The target, a bacterial DUF4440 domain-containing protein: MTRASCEPARTTDPDLVAIRDELASREPVFHRPEWGTTRADFDRMLAGCFWETGASGRRYSRAFVLDELERRYASPPLDDDWESCDFHCQRLADDLYLLTYSLRQGARETRRSTIWQRAGSEWKIVFHQGTIVQDA

The starting nanobody, numbered sequentially like the target: EVQLVESGGGLVQAGGSLRLSCAASGFSVSYANSYWYRQAPGKEREWVAAISFSGGTKYADSVKGRFTISRDNSKNTVYLQMNSLKPEDTAVYYCNVFYPADSMVPISYWGQGTQVTVSS

A model of the two together, with the target as the first chain:
Amino acid sequence: MTRASCEPARTTDPDLVAIRDELASREPVFHRPEWGTTRADFDRMLAGCFWETGASGRRYSRAFVLDELERRYASPPLDDDWESCDFHCQRLADDLYLLTYSLRQGARETRRSTIWQRAGSEWKIVFHQGTIVQDA
Amino acid sequence: EVQLVESGGGLVQAGGSLRLSCAASGFSVSYANSYWYRQAPGKEREWVAAISFSGGTKYADSVKGRFTISRDNSKNTVYLQMNSLKPEDTAVYYCNVFYPADSMVPISYWGQGTQVTVSS
């Protein structure tokens, strides 16, 4: 029995398509220098309560993520070879959205989940989690 | 445990060559962006060369045409071939790797460095 028979049918609510597309234009987060490249820029993108679980299962604090981003953008840029697809957006509460998508980086594929909060005219990330897709 | 171990440094005459190796364990270099940096006595650490996980390369102007970065995925090792060495290339050379697939941010790892000394 293959995994294909258990796949969900995921369709973004028509009322959320515009939000899905806006949030998708920001993902994969921090790989898009057009949204900012400084620690101050990244600090504005993260909610005060932010943390993440990496695809390895390791957990990363807000402070660690900001430190790594600052170091990343002090290094000479390399063209990232990534591709994202299969975006789905769900409203969890007023001004709070779950965005899910698939991300391929070279031969490795992960599923990403980002909880986005709308704060006035800005978007802030509350939580992110990656999961490695294993071939079946 | 993630580790990066540099080797291949040493004393060489100006005009000579050395090949540095950075052996990685605990992750695959085939999914990482890899960098060589160097730090001369009394100076700040400076970038030298980079190779992306897709194979694209970049070089600092001071080494372009003389140094070549490469990667052997089967040995999980990144290399820096240094030719036409000059006394100003004297430095401790560091391997640095950004592993992009785990966090939403690529995680950075550093080796302990290997000394290169170019005598005039």

The site combines a target strand surface around E52 and Y60, a helix spanning F64 to R72, and loops around F30 and L78. The nanobody's CDR3 reaches across the strands and helix, while CDR1 and CDR2 gather around the target's L78. All structures and binding effects here are computed, not measured. Each step mutates the incumbent, the best binder so far.

## Step 1: Position 101

A101G, in CDR3, is predicted to bind much more tightly and becomes the incumbent. Glycine gives up alanine's packing against the target's R108 but keeps the backbone hydrogen bond to R112. Meanwhile, binder N33 and S54 gain hydrogen bonds to the target's D79. Removing the methyl group may let the loop settle more comfortably.

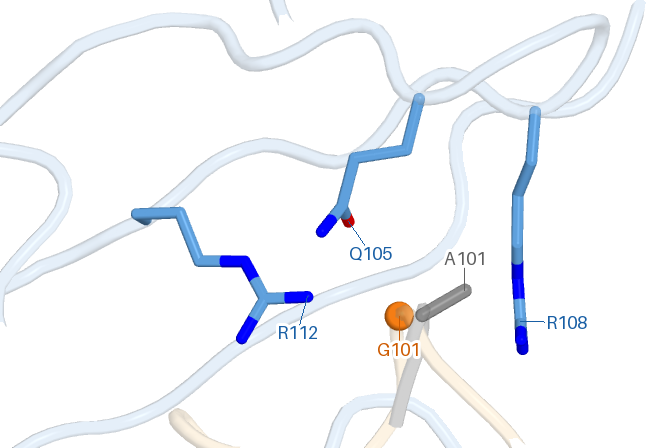
A101G near target Q105, R108 and R112, with the old side chain gray, the new orange and target residues blue. Throughout, dashed lines are the polar contacts of just the one model drawn; the discussion ignores those that don't recur across predictions.

## Step 2: Positions 35, 103 and 107

Y35K/S103E/I107V is expected to hurt badly. No reliable complex emerges, so only the old contacts guide us. Binder Y35 lay against target S75, P76 and L78, I107 against Y60 and F64, and S103 hydrogen-bonded to E52. Placing glutamate beside that target carboxylate is one plausible problem.

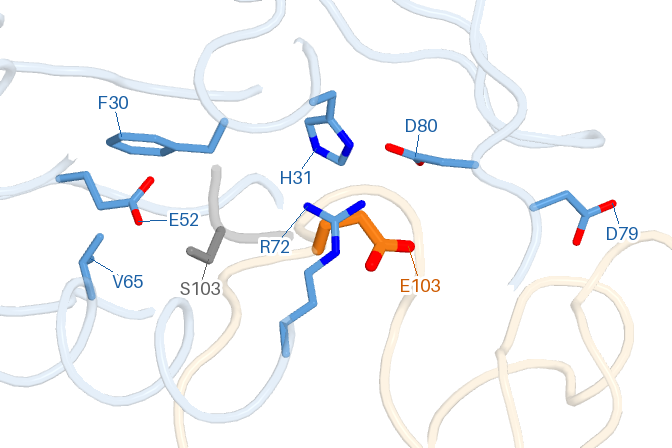
S103E, overlaid on the earlier design's pose, with target E52, F30 and H31.

## Step 3: Positions 33 and 104

N33H/M104I brings a large predicted loss. In CDR1, histidine stays against the target's L78 but drops the hydrogen bond to D79. In CDR3, isoleucine keeps much of methionine's hydrophobic packing and reaches target V65, but loses F50 and the backbone bond to H31. Either mutation could be responsible.

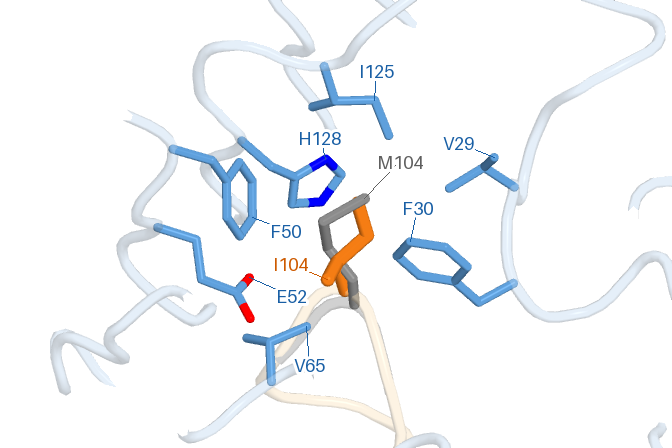
M104I among target V29, F30, F50, V65 and H128.

## Step 4: Positions 52, 53 and 98

S52G/F53L/F98I is predicted to diminish binding sharply, and its pose is uncertain. In the incumbent, CDR2's S52 touches target L78 and F53 rests on D79 to D81, while CDR3's F98 lies along R71, R72 and S75. Smaller side chains probably cover these surfaces less well.

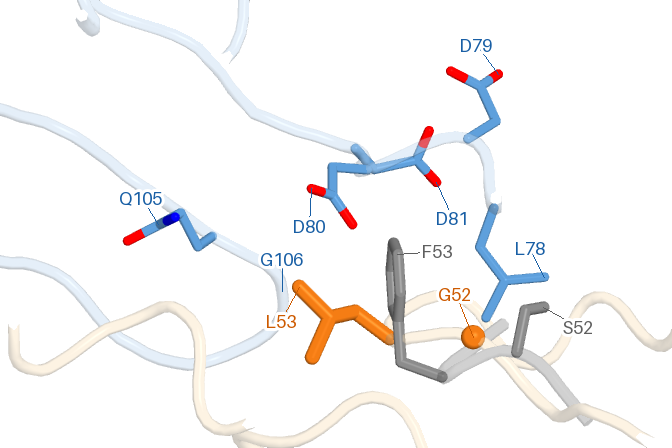
F53L and S52G beside target L78 through D81.

## Step 5: Positions 50, 54 and 98

A50E/S54T/F98Y is predicted to bind far worse, again without a dependable pose. Binder A50 sat against the target's L78, an unwelcoming neighbor for a charge. Changes to S54's hydrogen bond with target D79, or F98's fit against the helix, could also matter.

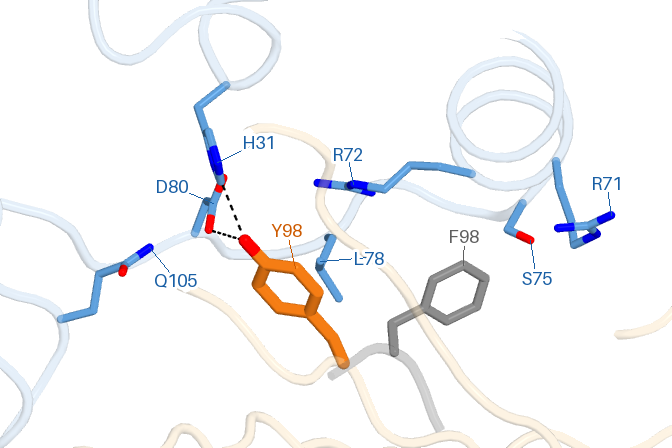
F98Y near target R71, R72 and S75.

## Step 6: Positions 33, 100 and 104

N33H/P100F/M104I is a predicted gain, and all three mutations carry forward. Proline only grazed target Q105 and R108, whereas phenylalanine packs against Q105 and W82. Binder H33 now hydrogen-bonds to target D80, and I104 nestles among V29, F30, H31 and H128. Only P100F distinguishes this variant from step 3, so it earns the credit in this background, probably by filling underused space.

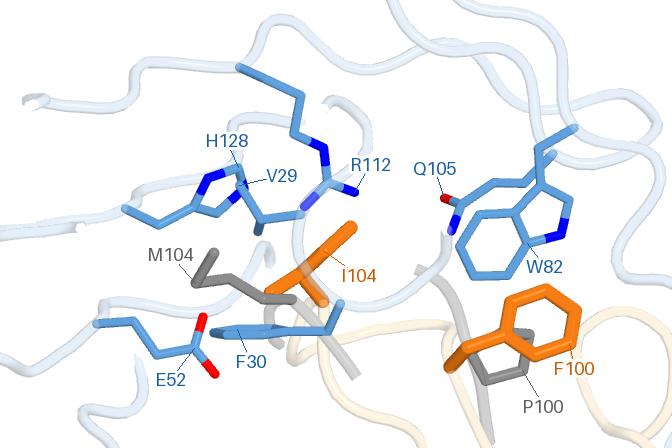
M104I and P100F with target V29, F30, W82, Q105 and H128.

## Step 7: Positions 54, 101 and 102

S54H/G101Y/D102W is predicted to bind much more weakly. The new histidine reaches target D79 and D81, and the tyrosine reaches R108, T110 and I132. Tryptophan, however, forfeits aspartate's hydrogen bonds to target S56 and Y60. Losing that compact polar network looks costly, though its share cannot be separated here.

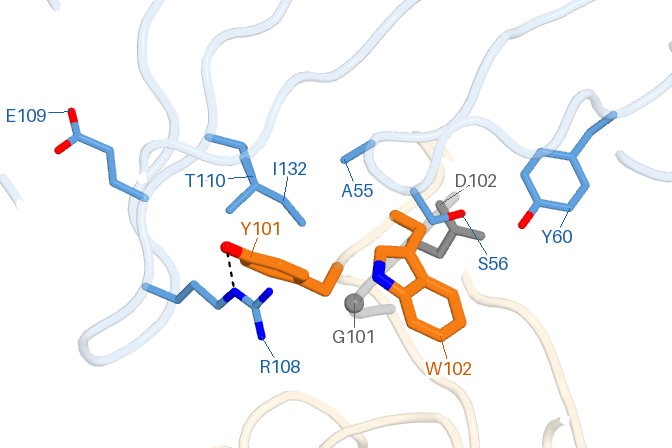
D102W and G101Y with target A55, S56, Y60, R108 and I132.

## Step 8: Positions 35 and 104

Y35F/I104Y is predicted to boost binding and becomes the incumbent. F35 loses the hydrogen bond to the target's P76 backbone but still packs against P76 and L78. Y104 keeps target V29, F30 and H128, extends to F50 and I125, and hydrogen-bonds to E27. A ring with a polar tip seems well suited to this largely hydrophobic pocket, although neither mutation is tested alone.

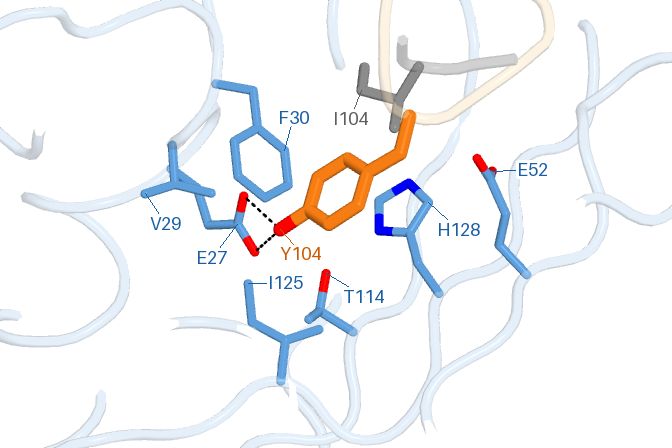
I104Y among target E27, V29, F30, I125 and H128.

## Step 9: Positions 100, 103 and 106

F100L/S103L/P106Y produces a steep predicted loss. L100 retains target Q105 but loses the phenylalanine's contacts with H31 and D80. L103 presses against the target's E52 without serine's hydrogen bond. Y106 meets target H31 and R72 just as proline did, but may leave CDR3 less constrained.

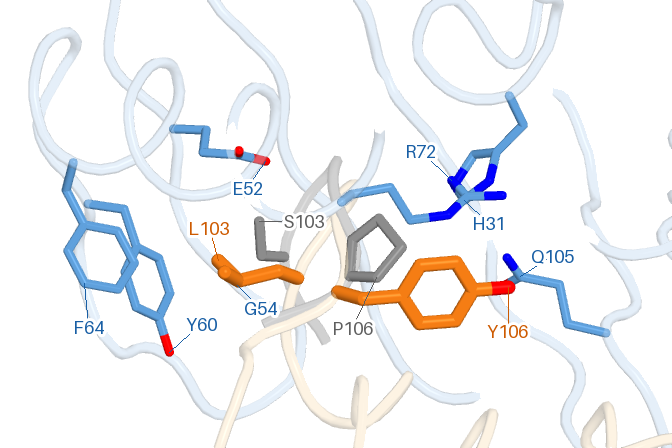
S103L and P106Y with target H31, E52, Y60 and R72.

## Step 10: Positions 54, 105 and 108

S54R/V105A/S108N is expected to hurt considerably. R54 turns a hydrogen bond with target D81 into a salt bridge, while N108 trades a side-chain bond to E68 for contact with R71. Alanine keeps only target L69 from valine's patch of F30, V65 and L69. That lost hydrophobic packing is a reasonable suspect.

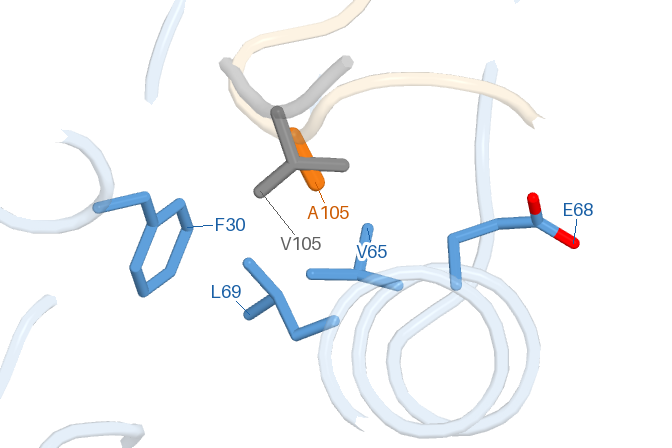
V105A facing target F30, V65, E68 and L69.

## Step 11: Position 104

Y104R is predicted to bind far more weakly. Arginine forms salt bridges with the target's E27 and E52 but abandons V29, F30, F50 and I125. Methionine, isoleucine and tyrosine all pack against V29 and F30, suggesting that charge pairing cannot replace hydrophobic filling here.

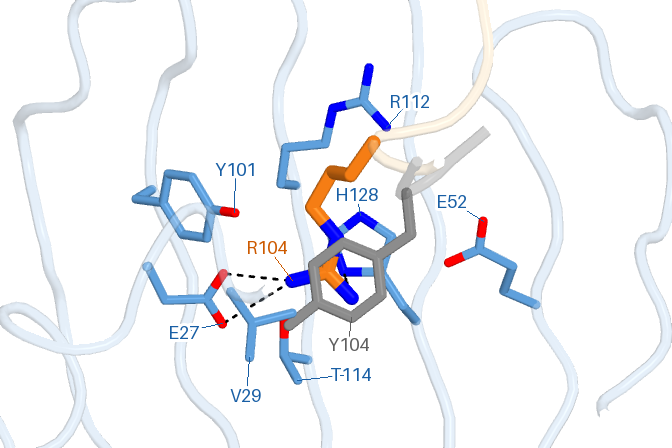
Y104R with target E27, V29, E52 and H128.

## Step 12: Position 101

G101Y, now on its own, gives a large predicted loss. Glycine only brushed the target, while tyrosine packs against R108, T110 and I132 and hydrogen-bonds to R108. Yet binder Y99 loses its own bond to target R108, and S54 its bond to D81. Together with step 1, this suggests that a side chain here disturbs the surrounding fit.

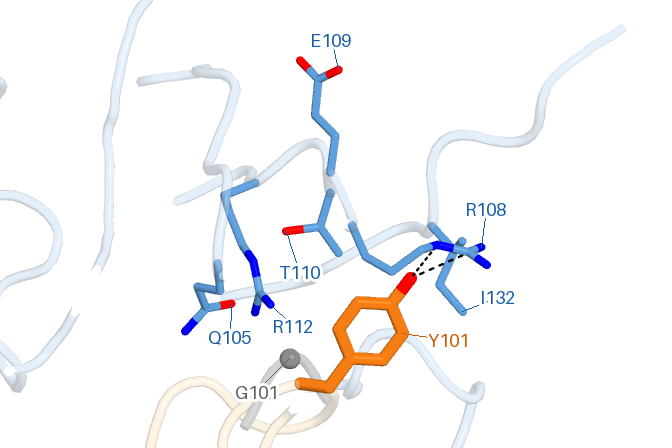
G101Y beside target R108, T110, R112 and I132.

## Step 13: Positions 99 and 106

Y99F/P106N is predicted to diminish binding greatly, leaving no trustworthy pose. Phenylalanine lacks the hydroxyl that Y99 can offer the target's R108. Asparagine replaces a rigid proline that sat against target H31 and R72. Either change could unsettle CDR3.

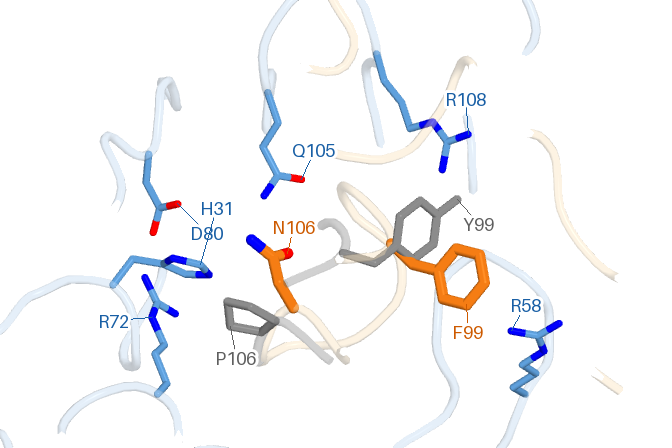
P106N and Y99F with target H31, R72 and R108.

## Step 14: Position 103

S103D is predicted to bind much worse. Serine hydrogen-bonded to the target's E52 and touched Y60. Aspartate gains a salt bridge with target R112 but puts a negative charge next to E52. The glutamate and leucine variants also fared poorly, amid other mutations, consistent with a preference for a small, neutral hydrogen-bond donor.

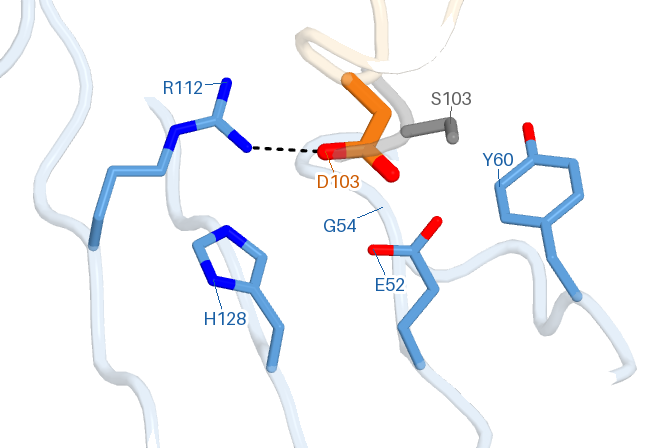
S103D with target E52, Y60 and R112.

## Step 15: Positions 35, 101 and 104

F35Y/G101A/Y104M, which restores three starting residues, is expected to hurt substantially. Y35 recovers its bond to the target's P76 backbone, and A101 packs against R108 again. M104 keeps target V29, F30 and H128 but loses E27, F50 and I125. The result agrees with steps 1 and 8 without apportioning the loss.

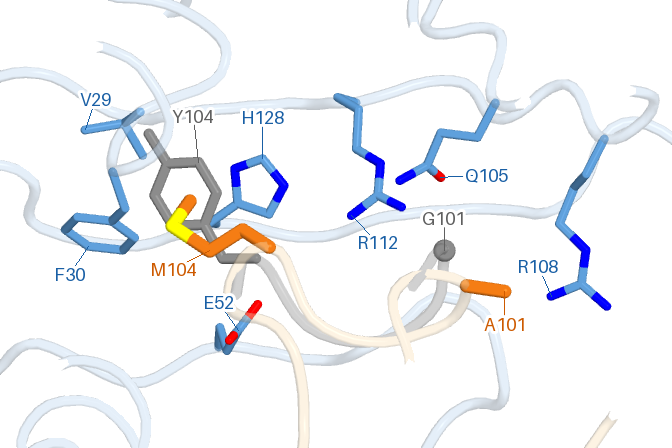
Y104M and G101A with target V29, F30, R108 and H128.

## What the target wants

The best design is the step 8 incumbent, carrying N33H/Y35F/P100F/A101G/M104Y relative to the start. Its modelled interface is confident, and it is predicted to bind far more tightly than the starting nanobody.

Final sequence: EVQLVESGGGLVQAGGSLRLSCAASGFSVSYAHSFWYRQAPGKEREWVAAISFSGGTKYADSVKGRFTISRDNSKNTVYLQMNSLKPEDTAVYYCNVFYFGDSYVPISYWGQGTQVTVSS

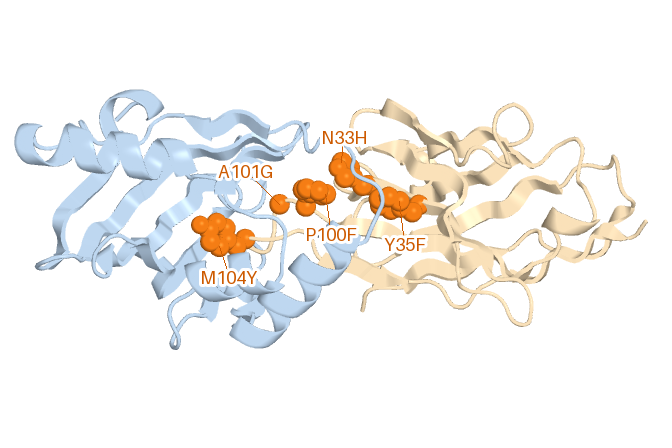
The final complex, with the target pale blue, the binder pale orange and side chains that differ from the start as orange spheres.

The predictions favor a closely fitted CDR3, with the clearest evidence for phenylalanine at 100 against target Q105, glycine at 101, serine at 103 beside target E52, and an uncharged, pocket-filling residue at 104. Tyrosine serves there in the best design, adding a hydrogen bond to target E27.

Less directly, they favor keeping binder D102 for its polar network with target S56, R58 and Y60, along with V105, P106 and I107 against the helix and nearby hydrophobic surface. Binder F98 and Y99 supply rings beside the target's arginines. In CDR1 and CDR2, H33, F35, A50 and S52 surround target L78, while F53 covers D80 and D81.

The changes most clearly disfavored are a side chain at 101, negative charge at 103 and arginine at 104. An added salt bridge or extra contact does not by itself improve predicted binding when it compromises the fit around it.